# An antibody Fv against a HigA antitoxin

The target is a HigA family addiction module antitoxin from Sphingomonas mesophila, and the binder is an antibody Fv. All structures and binding effects described here are predictions; nothing has been measured.

Target sequence: MSEDELPILPDHPGTVLRRRLAPFHRSTAAIARMLGLSRQTLHEIMAGKQAITPGVALRIAKLTGTSAEMWLNLQQAHDLAIARFKSRELLTKVPSLEERW

Starting design: VH: EVQLQESGPSLVKPSQTLSLTCSVTGDSITNDFWNWIRKFPGNKLEYMGYIDPVGLTNYNPSLKSRISITRDTSKNQYYLQLNSVTTEDTATYYCARTNKGDEIDYWGQGTTLTVSS VL: DVLMTQTPLSLPVSLGDQASISCRSSQSLSYKNVPTGLEWYLQKPGQSPKLLIYKVSNRASGVPDRFSGSGSGTDFTLKISRVEAEDLGVYYCFQSDFNPETFGAGTKLELK

Numbering runs sequentially along each chain. Binder residues are labelled VH or VL, and unlabelled residues belong to the target.

In the starting model, VH Phe33, Tyr50 and Asp52 gather around the helical His43, while neighbouring CDR-H2 residues reach Gln40, Ala47 and Lys49. CDR-L1 covers Arg33 and Met34, and CDR-L3 follows the loop from His25 to Ser27. VH Asp102 and VL Asp97 form salt bridges with Arg33. Each round mutates the incumbent, the best design so far.

## Round 1: VH Y50K and VL F98M

VH Tyr50 lies against His43 and hydrogen-bonds to it, while VL Phe98 rests on Arg26. Scoring the pair suggests far poorer binding. No reliable pose emerges, so the contacts offer no explanation, although lysine plausibly suits this arginine-rich surface badly.

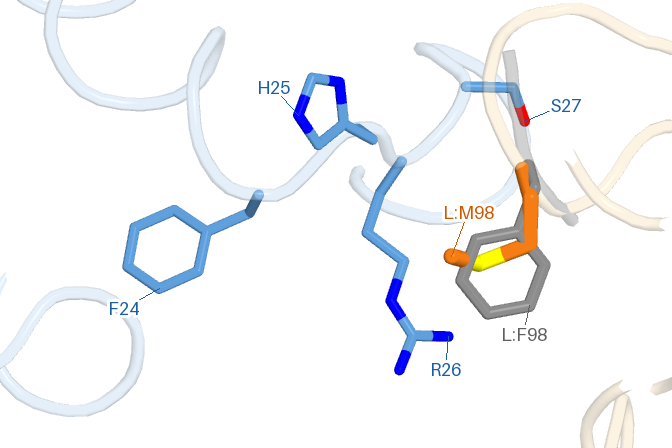
VL F98M beside His25, Arg26 and Ser27, with the old side chain gray, the new one orange and target residues blue. Each close-up shows one of several predicted models, with close polar atoms joined by dashes; only those that persist from model to model count as bonds in the text.

## Round 2: VH Y50I and VL D97L

VH Tyr50 engages His43; VL Asp97 pairs with Arg33 and makes a backbone hydrogen bond with Ser27. These mutations are likely to be highly detrimental to binding. VL Leu97 keeps the backbone bond and meets Arg26, but VH Ile50 only grazes Arg39. New contacts elsewhere apparently cannot offset losing the His43 interaction and the salt bridge together.

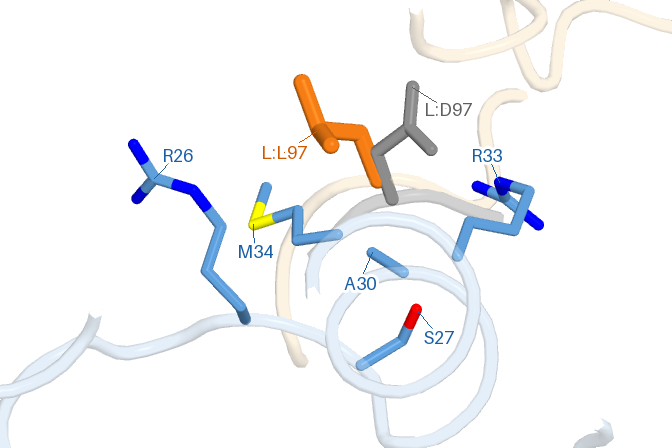
VL D97L with Arg26, Ser27 and Arg33.

## Round 3: VH unchanged, VL V34W and N99Y

VL Val34 sits against Arg33 and Met34, and VL Asn99 bonds backbone to backbone with His25. With both mutations, the binder is predicted to fall far short of the incumbent. The complex cannot be modelled with confidence, so crowding by the larger rings is only a guess.

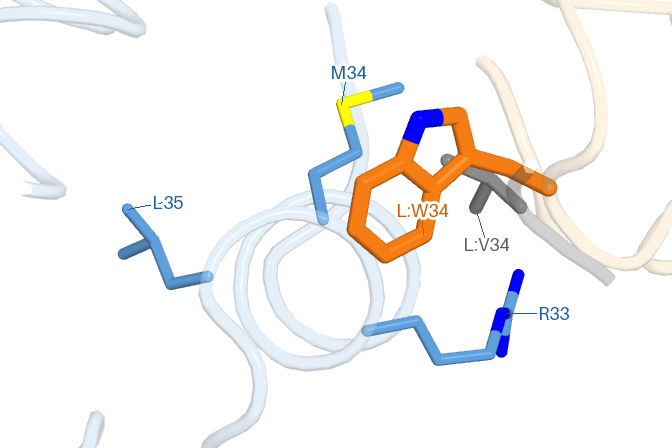
VL V34W near Arg33, Met34 and Leu35.

## Round 4: VH F33H and D102G

VH Phe33 touches Arg39 and His43, and VH Asp102 pairs with Arg33. The predicted consequence for complex formation is a loss. VH His33 adds hydrogen bonds to both of its neighbours, but VH Gly102 gives up the salt bridge. The missing charge may matter more than the added bonds.

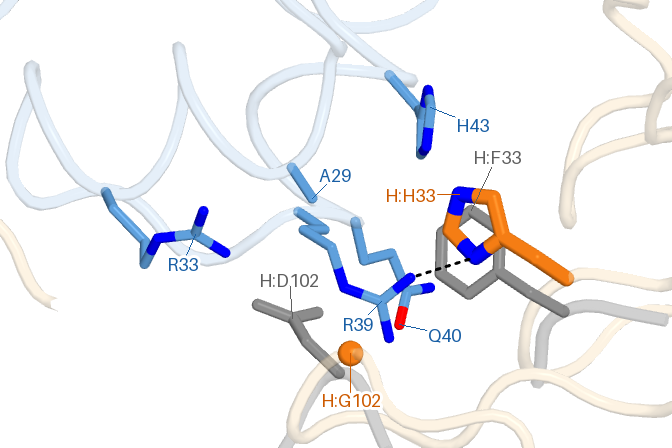
VH F33H and D102G with Arg33, Arg39 and His43.

## Round 5: VH V54A and VL D97N

VH Val54 contacts Lys49, while VL Asp97 holds Ser27 and Arg33. Scoring suggests essentially unchanged binding. VH Ala54 largely withdraws from Lys49. VL Asn97 keeps the Ser27 bond, touches Ala30 and hydrogen-bonds to Arg33, and VL Tyr31 gains a bond to Arg26. A charge at VL 97 therefore seems dispensable here.

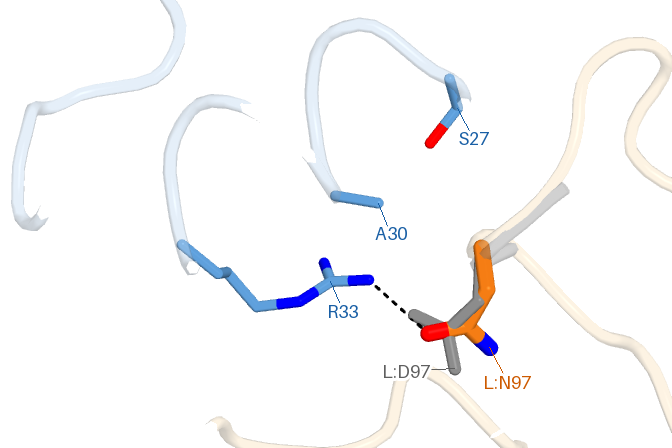
VL D97N with Ser27, Ala30 and Arg33.

## Round 6: VH D102A and VL D97Y

Both original aspartates form salt bridges with Arg33. Replacing them is likely to be severely detrimental to binding. No dependable pose is available, but the pair removes both acidic partners of Arg33, and burying an uncompensated arginine is generally costly.

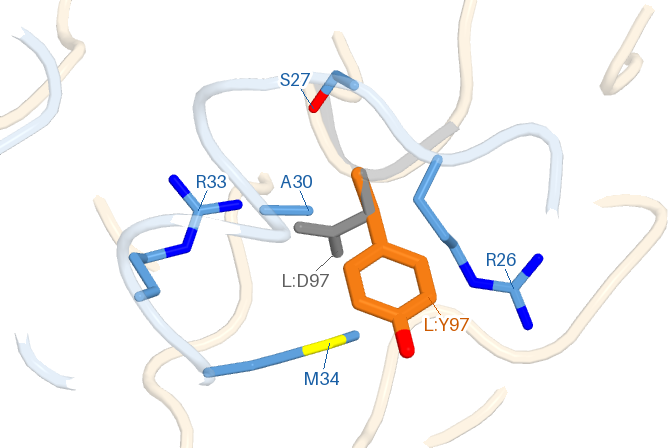
VL D97Y near Ser27, Ala30 and Arg33.

## Round 7: VH T98E and VL N99Y

VH Thr98 only brushes Arg39, and VL Asn99 makes its backbone bond with His25. This variant is expected to track the incumbent closely. VH Glu98 forms a salt bridge with Arg39, while VL Tyr99 keeps the backbone bond and leans on His25. The contacts do not explain why these additions bring no gain. Tolerance of N99Y here does point toward VL V34W as the problem in round 3.

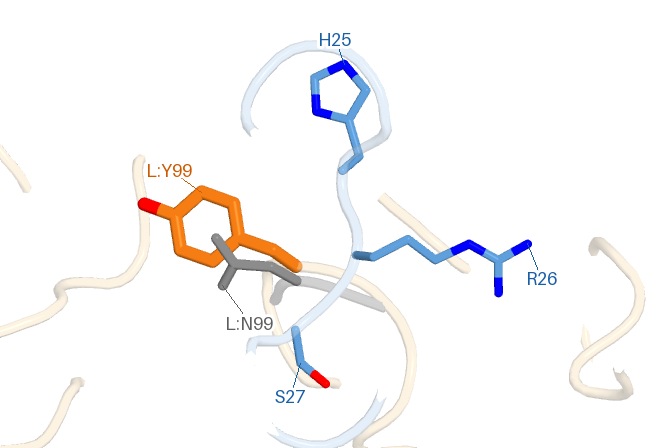
VL N99Y alongside His25, Arg26 and Ser27.

## Round 8: VH D52N and T98V

VH Asp52 touches and hydrogen-bonds to His43, whereas VH Thr98 is at the margin of Arg39. The computed effect on complex formation is negligible. Both new side chains make only faint contact, and VH Asp102 gains a salt bridge with Arg39. Either the lost hydrogen bond is worth little or the new bridge compensates.

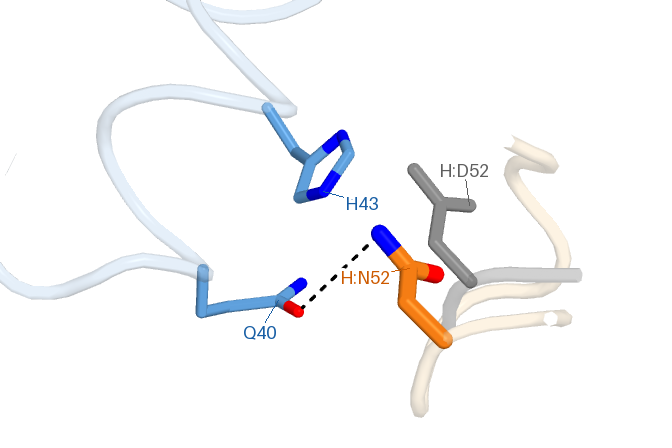
VH D52N near Gln40 and His43.

## Round 9: VH L56Y and VL D97W

VH Leu56 rests on Ala47, and VL Asp97 links Ser27 and Arg33. Scoring these mutations suggests poorer binding. VH Tyr56 trades Ala47 for Arg18, and VH Val54 loses Lys49. VL Trp97 retains Ser27 and covers Ala30 and Met34, but the salt bridge is gone and VL Lys55 sits near Arg33. Repulsion between those positive charges may contribute.

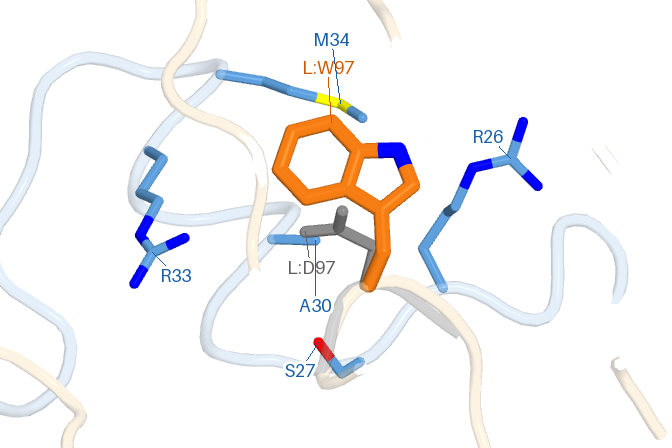
VL D97W with Ser27, Ala30, Arg33 and Met34.

## Round 10: VH Y50H and VL Y31G

VH Tyr50 engages His43, and VL Tyr31 lies against Met34. Relative to the incumbent, the pair is likely detrimental to binding. VH His50 only skims Arg39 and His43, VL Gly31 has no lasting contact, and VH Val54 leaves Lys49. Shorter side chains seem unable to span either gap.

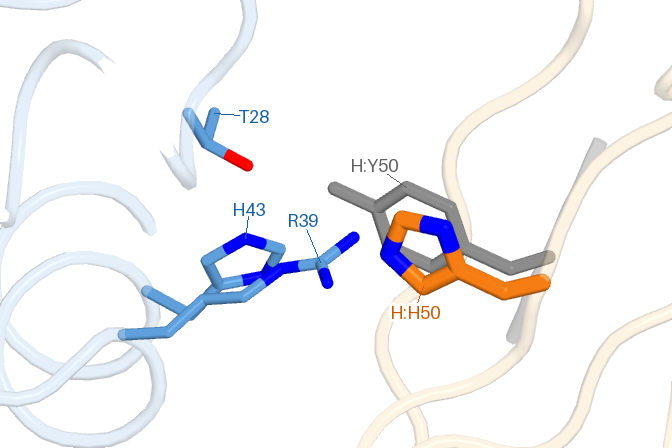
VH Y50H with Thr28, Arg39 and His43.

## Round 11: VH L56F and D102S

VH Leu56 touches Ala47, and VH Asp102 pairs with Arg33. The mutant is predicted to underperform the incumbent. VH Phe56 keeps Ala47 and adds Arg18, while VH Ser102 makes only glancing contact with Ala29 and Arg39. As in round 4, losing this acid is a plausible cause, though the ring may share the cost.

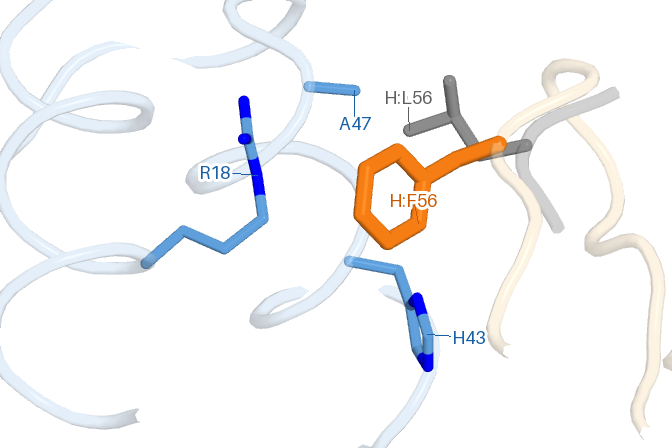
VH L56F with Arg18, His43 and Ala47.

## Round 12: VL F98I and N99P

VL Phe98 rests on Arg26, beside the backbone bond from VL Asn99 to His25. The modelled consequence is a loss of binding strength. VL Ile98 still touches Arg26, and VL Pro99 lies along the loop, but the His25 bond disappears. Proline has no amide hydrogen to donate, and isoleucine lacks an aromatic face for arginine; either could matter.

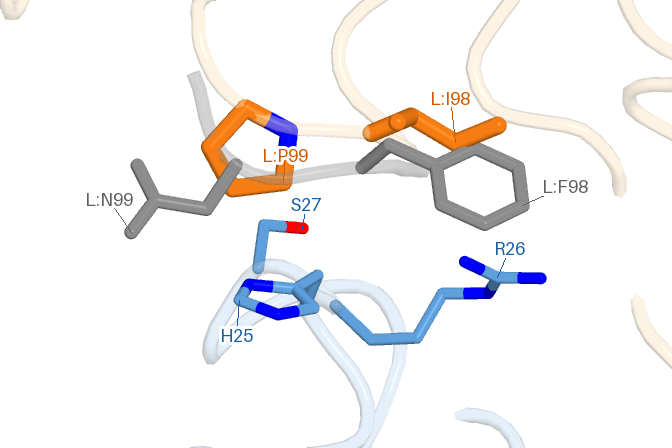
VL F98I and N99P beside His25, Arg26 and Ser27.

## Round 13: VH L56Y and VL E101H

VH Leu56 contacts Ala47, while VL Glu101 hardly reaches Ser27. Scoring suggests weaker binding. Both replacements keep much the same contacts, and VL Asn99 gains one with Ser27, leaving the decline unexplained. A ring at VH 56 may fit poorly, or removing an acid may weaken attraction to this basic site.

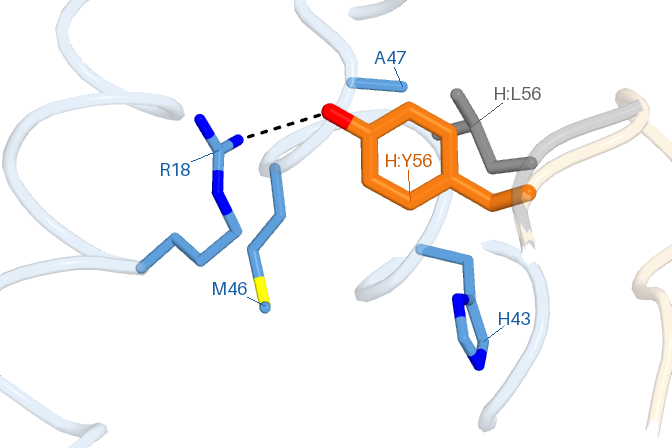
VH L56Y near Arg18, Met46 and Ala47.

## Round 14: VH P53N and VL S96E

VH Pro53 sits against Gln40, and VL Ser96 hydrogen-bonds to Ser27 through its backbone. The pair is likely beneficial for binding and becomes the incumbent. Both contacts survive, while VH Asn53 adds a hydrogen bond to Glu44 and VL Glu96 a salt bridge with Arg33. VH Val54 also reaches Ala47, and VH Asp102 pairs with Arg39. Better charge pairing is a plausible reason, but neither mutation is tested alone.

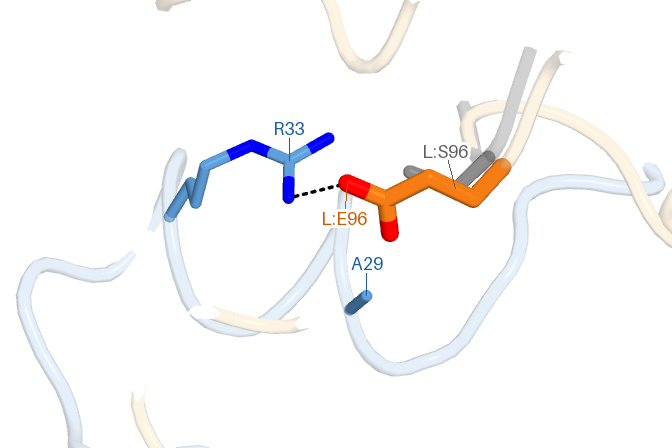
VL S96E with Ala29 and Arg33.

## Round 15: VH Y50N and VL V34F

In the new incumbent, VH Tyr50 lies against His43 and hydrogen-bonds to Thr28; VL Val34 touches Arg33 and Met34. With these mutations, the binder is expected to trail far behind. VL Phe34 keeps the same neighbours, but VH Asn50 merely grazes Arg39. The lost tyrosine is a likely cause, though a ring at VL 34 also accompanied the steep decline in round 3.

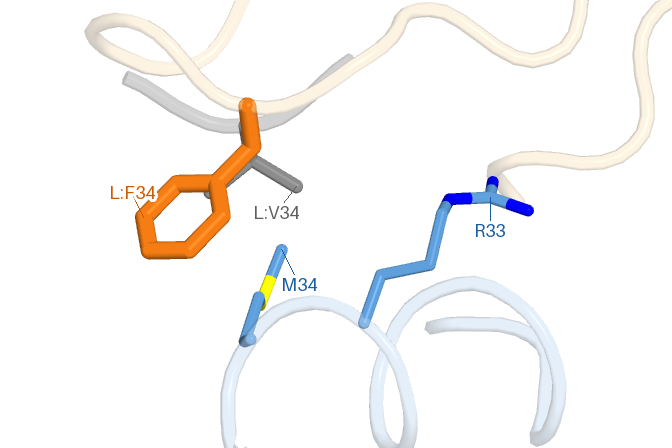
VL V34F against Arg33 and Met34.

## Round 16: VH D52S and VL D97A

VH Asp52 hydrogen-bonds to His43, and VL Asp97 holds Ser27 and Arg33. The predicted consequence is a gain, and this variant becomes the incumbent. VH Ser52 still touches His43, which now hydrogen-bonds to VH Tyr50 and meets VH Val54. VL Ala97 keeps only the Ser27 backbone bond, and VH Asp102 releases Arg39. With VL Glu96 and VH Asp102 serving Arg33, another acid may be surplus, while the smaller serine may let CDR-H2 settle closer.

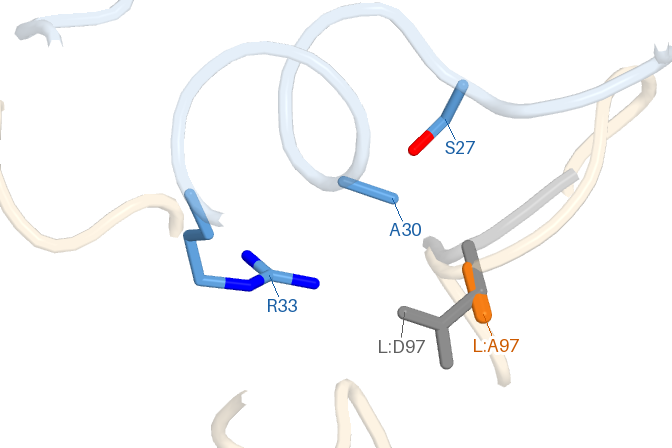
VL D97A with Ser27, Ala30 and Arg33.

## Round 17: VL P35E and G37I

VL Pro35 lies against Arg33 and bonds to it through the backbone, while VL Gly37 is just within its reach. Scoring suggests little change in binding, so the incumbent stays. VL Glu35 pairs with Arg33, and VL Ile37 touches Ala29, Ala30 and Arg33. However, VL Glu96 loses its salt bridge and VL Lys55 approaches the arginine, so the gains and losses appear to cancel.

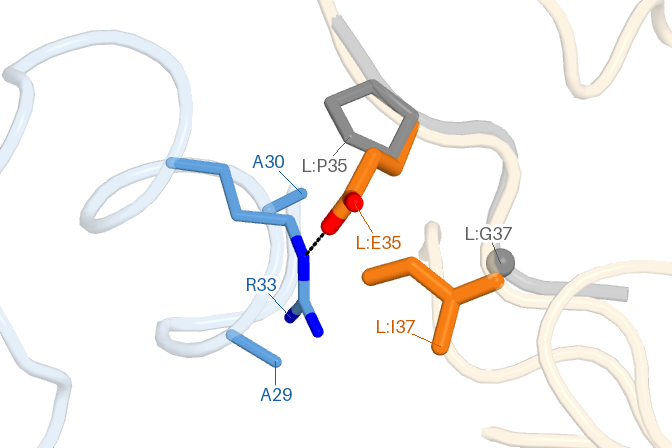
VL P35E and G37I with Ala29, Ala30 and Arg33.

## Round 18: VH Y50V and VL F98L

VH Tyr50 now hydrogen-bonds to Thr28 and His43 and lies against Arg39 and His43; VL Phe98 rests on Arg26. The mutations are likely detrimental to binding. VL Leu98 keeps its contact, but VH Val50 scarcely reaches Arg39, and VH Leu56 loses His43. New hydrogen bonds nearby, including one from VH Ser52 to His43, apparently cannot make up for the lost rings.

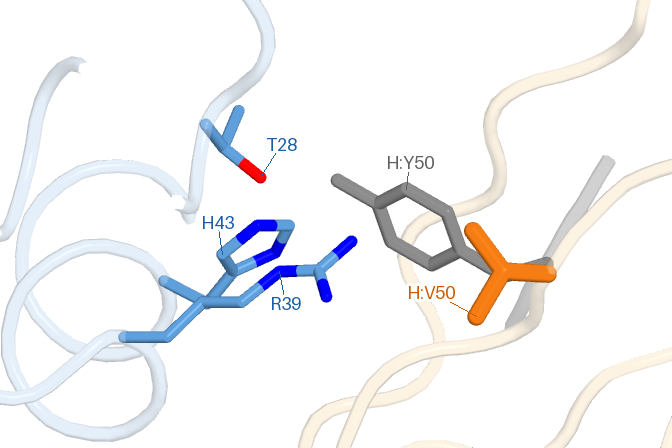
VH Y50V with Thr28, Arg39 and His43.

## The final design

The best design comes from round 16 and carries VH D52S and P53N with VL S96E and D97A. It is predicted to bind far better than the start, with a confidently modelled interface. VH Val54 and Leu56 now spread over His43 and Ala47, although the bond from VH Asn53 to Glu44 does not persist.

Final design: VH: EVQLQESGPSLVKPSQTLSLTCSVTGDSITNDFWNWIRKFPGNKLEYMGYISNVGLTNYNPSLKSRISITRDTSKNQYYLQLNSVTTEDTATYYCARTNKGDEIDYWGQGTTLTVSS VL: DVLMTQTPLSLPVSLGDQASISCRSSQSLSYKNVPTGLEWYLQKPGQSPKLLIYKVSNRASGVPDRFSGSGSGTDFTLKISRVEAEDLGVYYCFQEAFNPETFGAGTKLELK

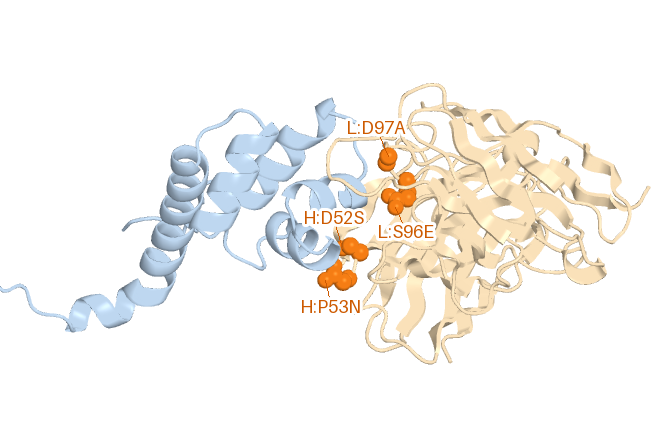
The whole final complex, with the target pale blue, the binder pale orange and side chains that differ from the start as orange spheres.

## What this target wants

Around His43, the predictions favor tyrosine at VH 50, whose ring and hydroxyl provide both packing and hydrogen bonds. Every variant replacing it fares worse, although each carries a second mutation. Its surroundings in the best design are VH Phe33, a small Ser52, Asn53 against Gln40, and the aliphatic Val54 and Leu56.

At Arg33, they favor well-placed acids at VH 102 and VL 96, with VL Tyr31, Val34 and Pro35 covering Arg33 and Met34. VL 97 can then be small and neutral. Further salt bridges, from VH 98 or VL 35, bring no evident gain. Along the His25 to Ser27 loop, they favor intact backbone hydrogen bonds from CDR-L3 and phenylalanine at VL 98 against Arg26.

The same paired comparisons argue against removing the acid at VH 102, placing proline at VL 99, or introducing rings at VH 56, VL 34 or VL 97. On this site, added contacts often come without any predicted gain in binding.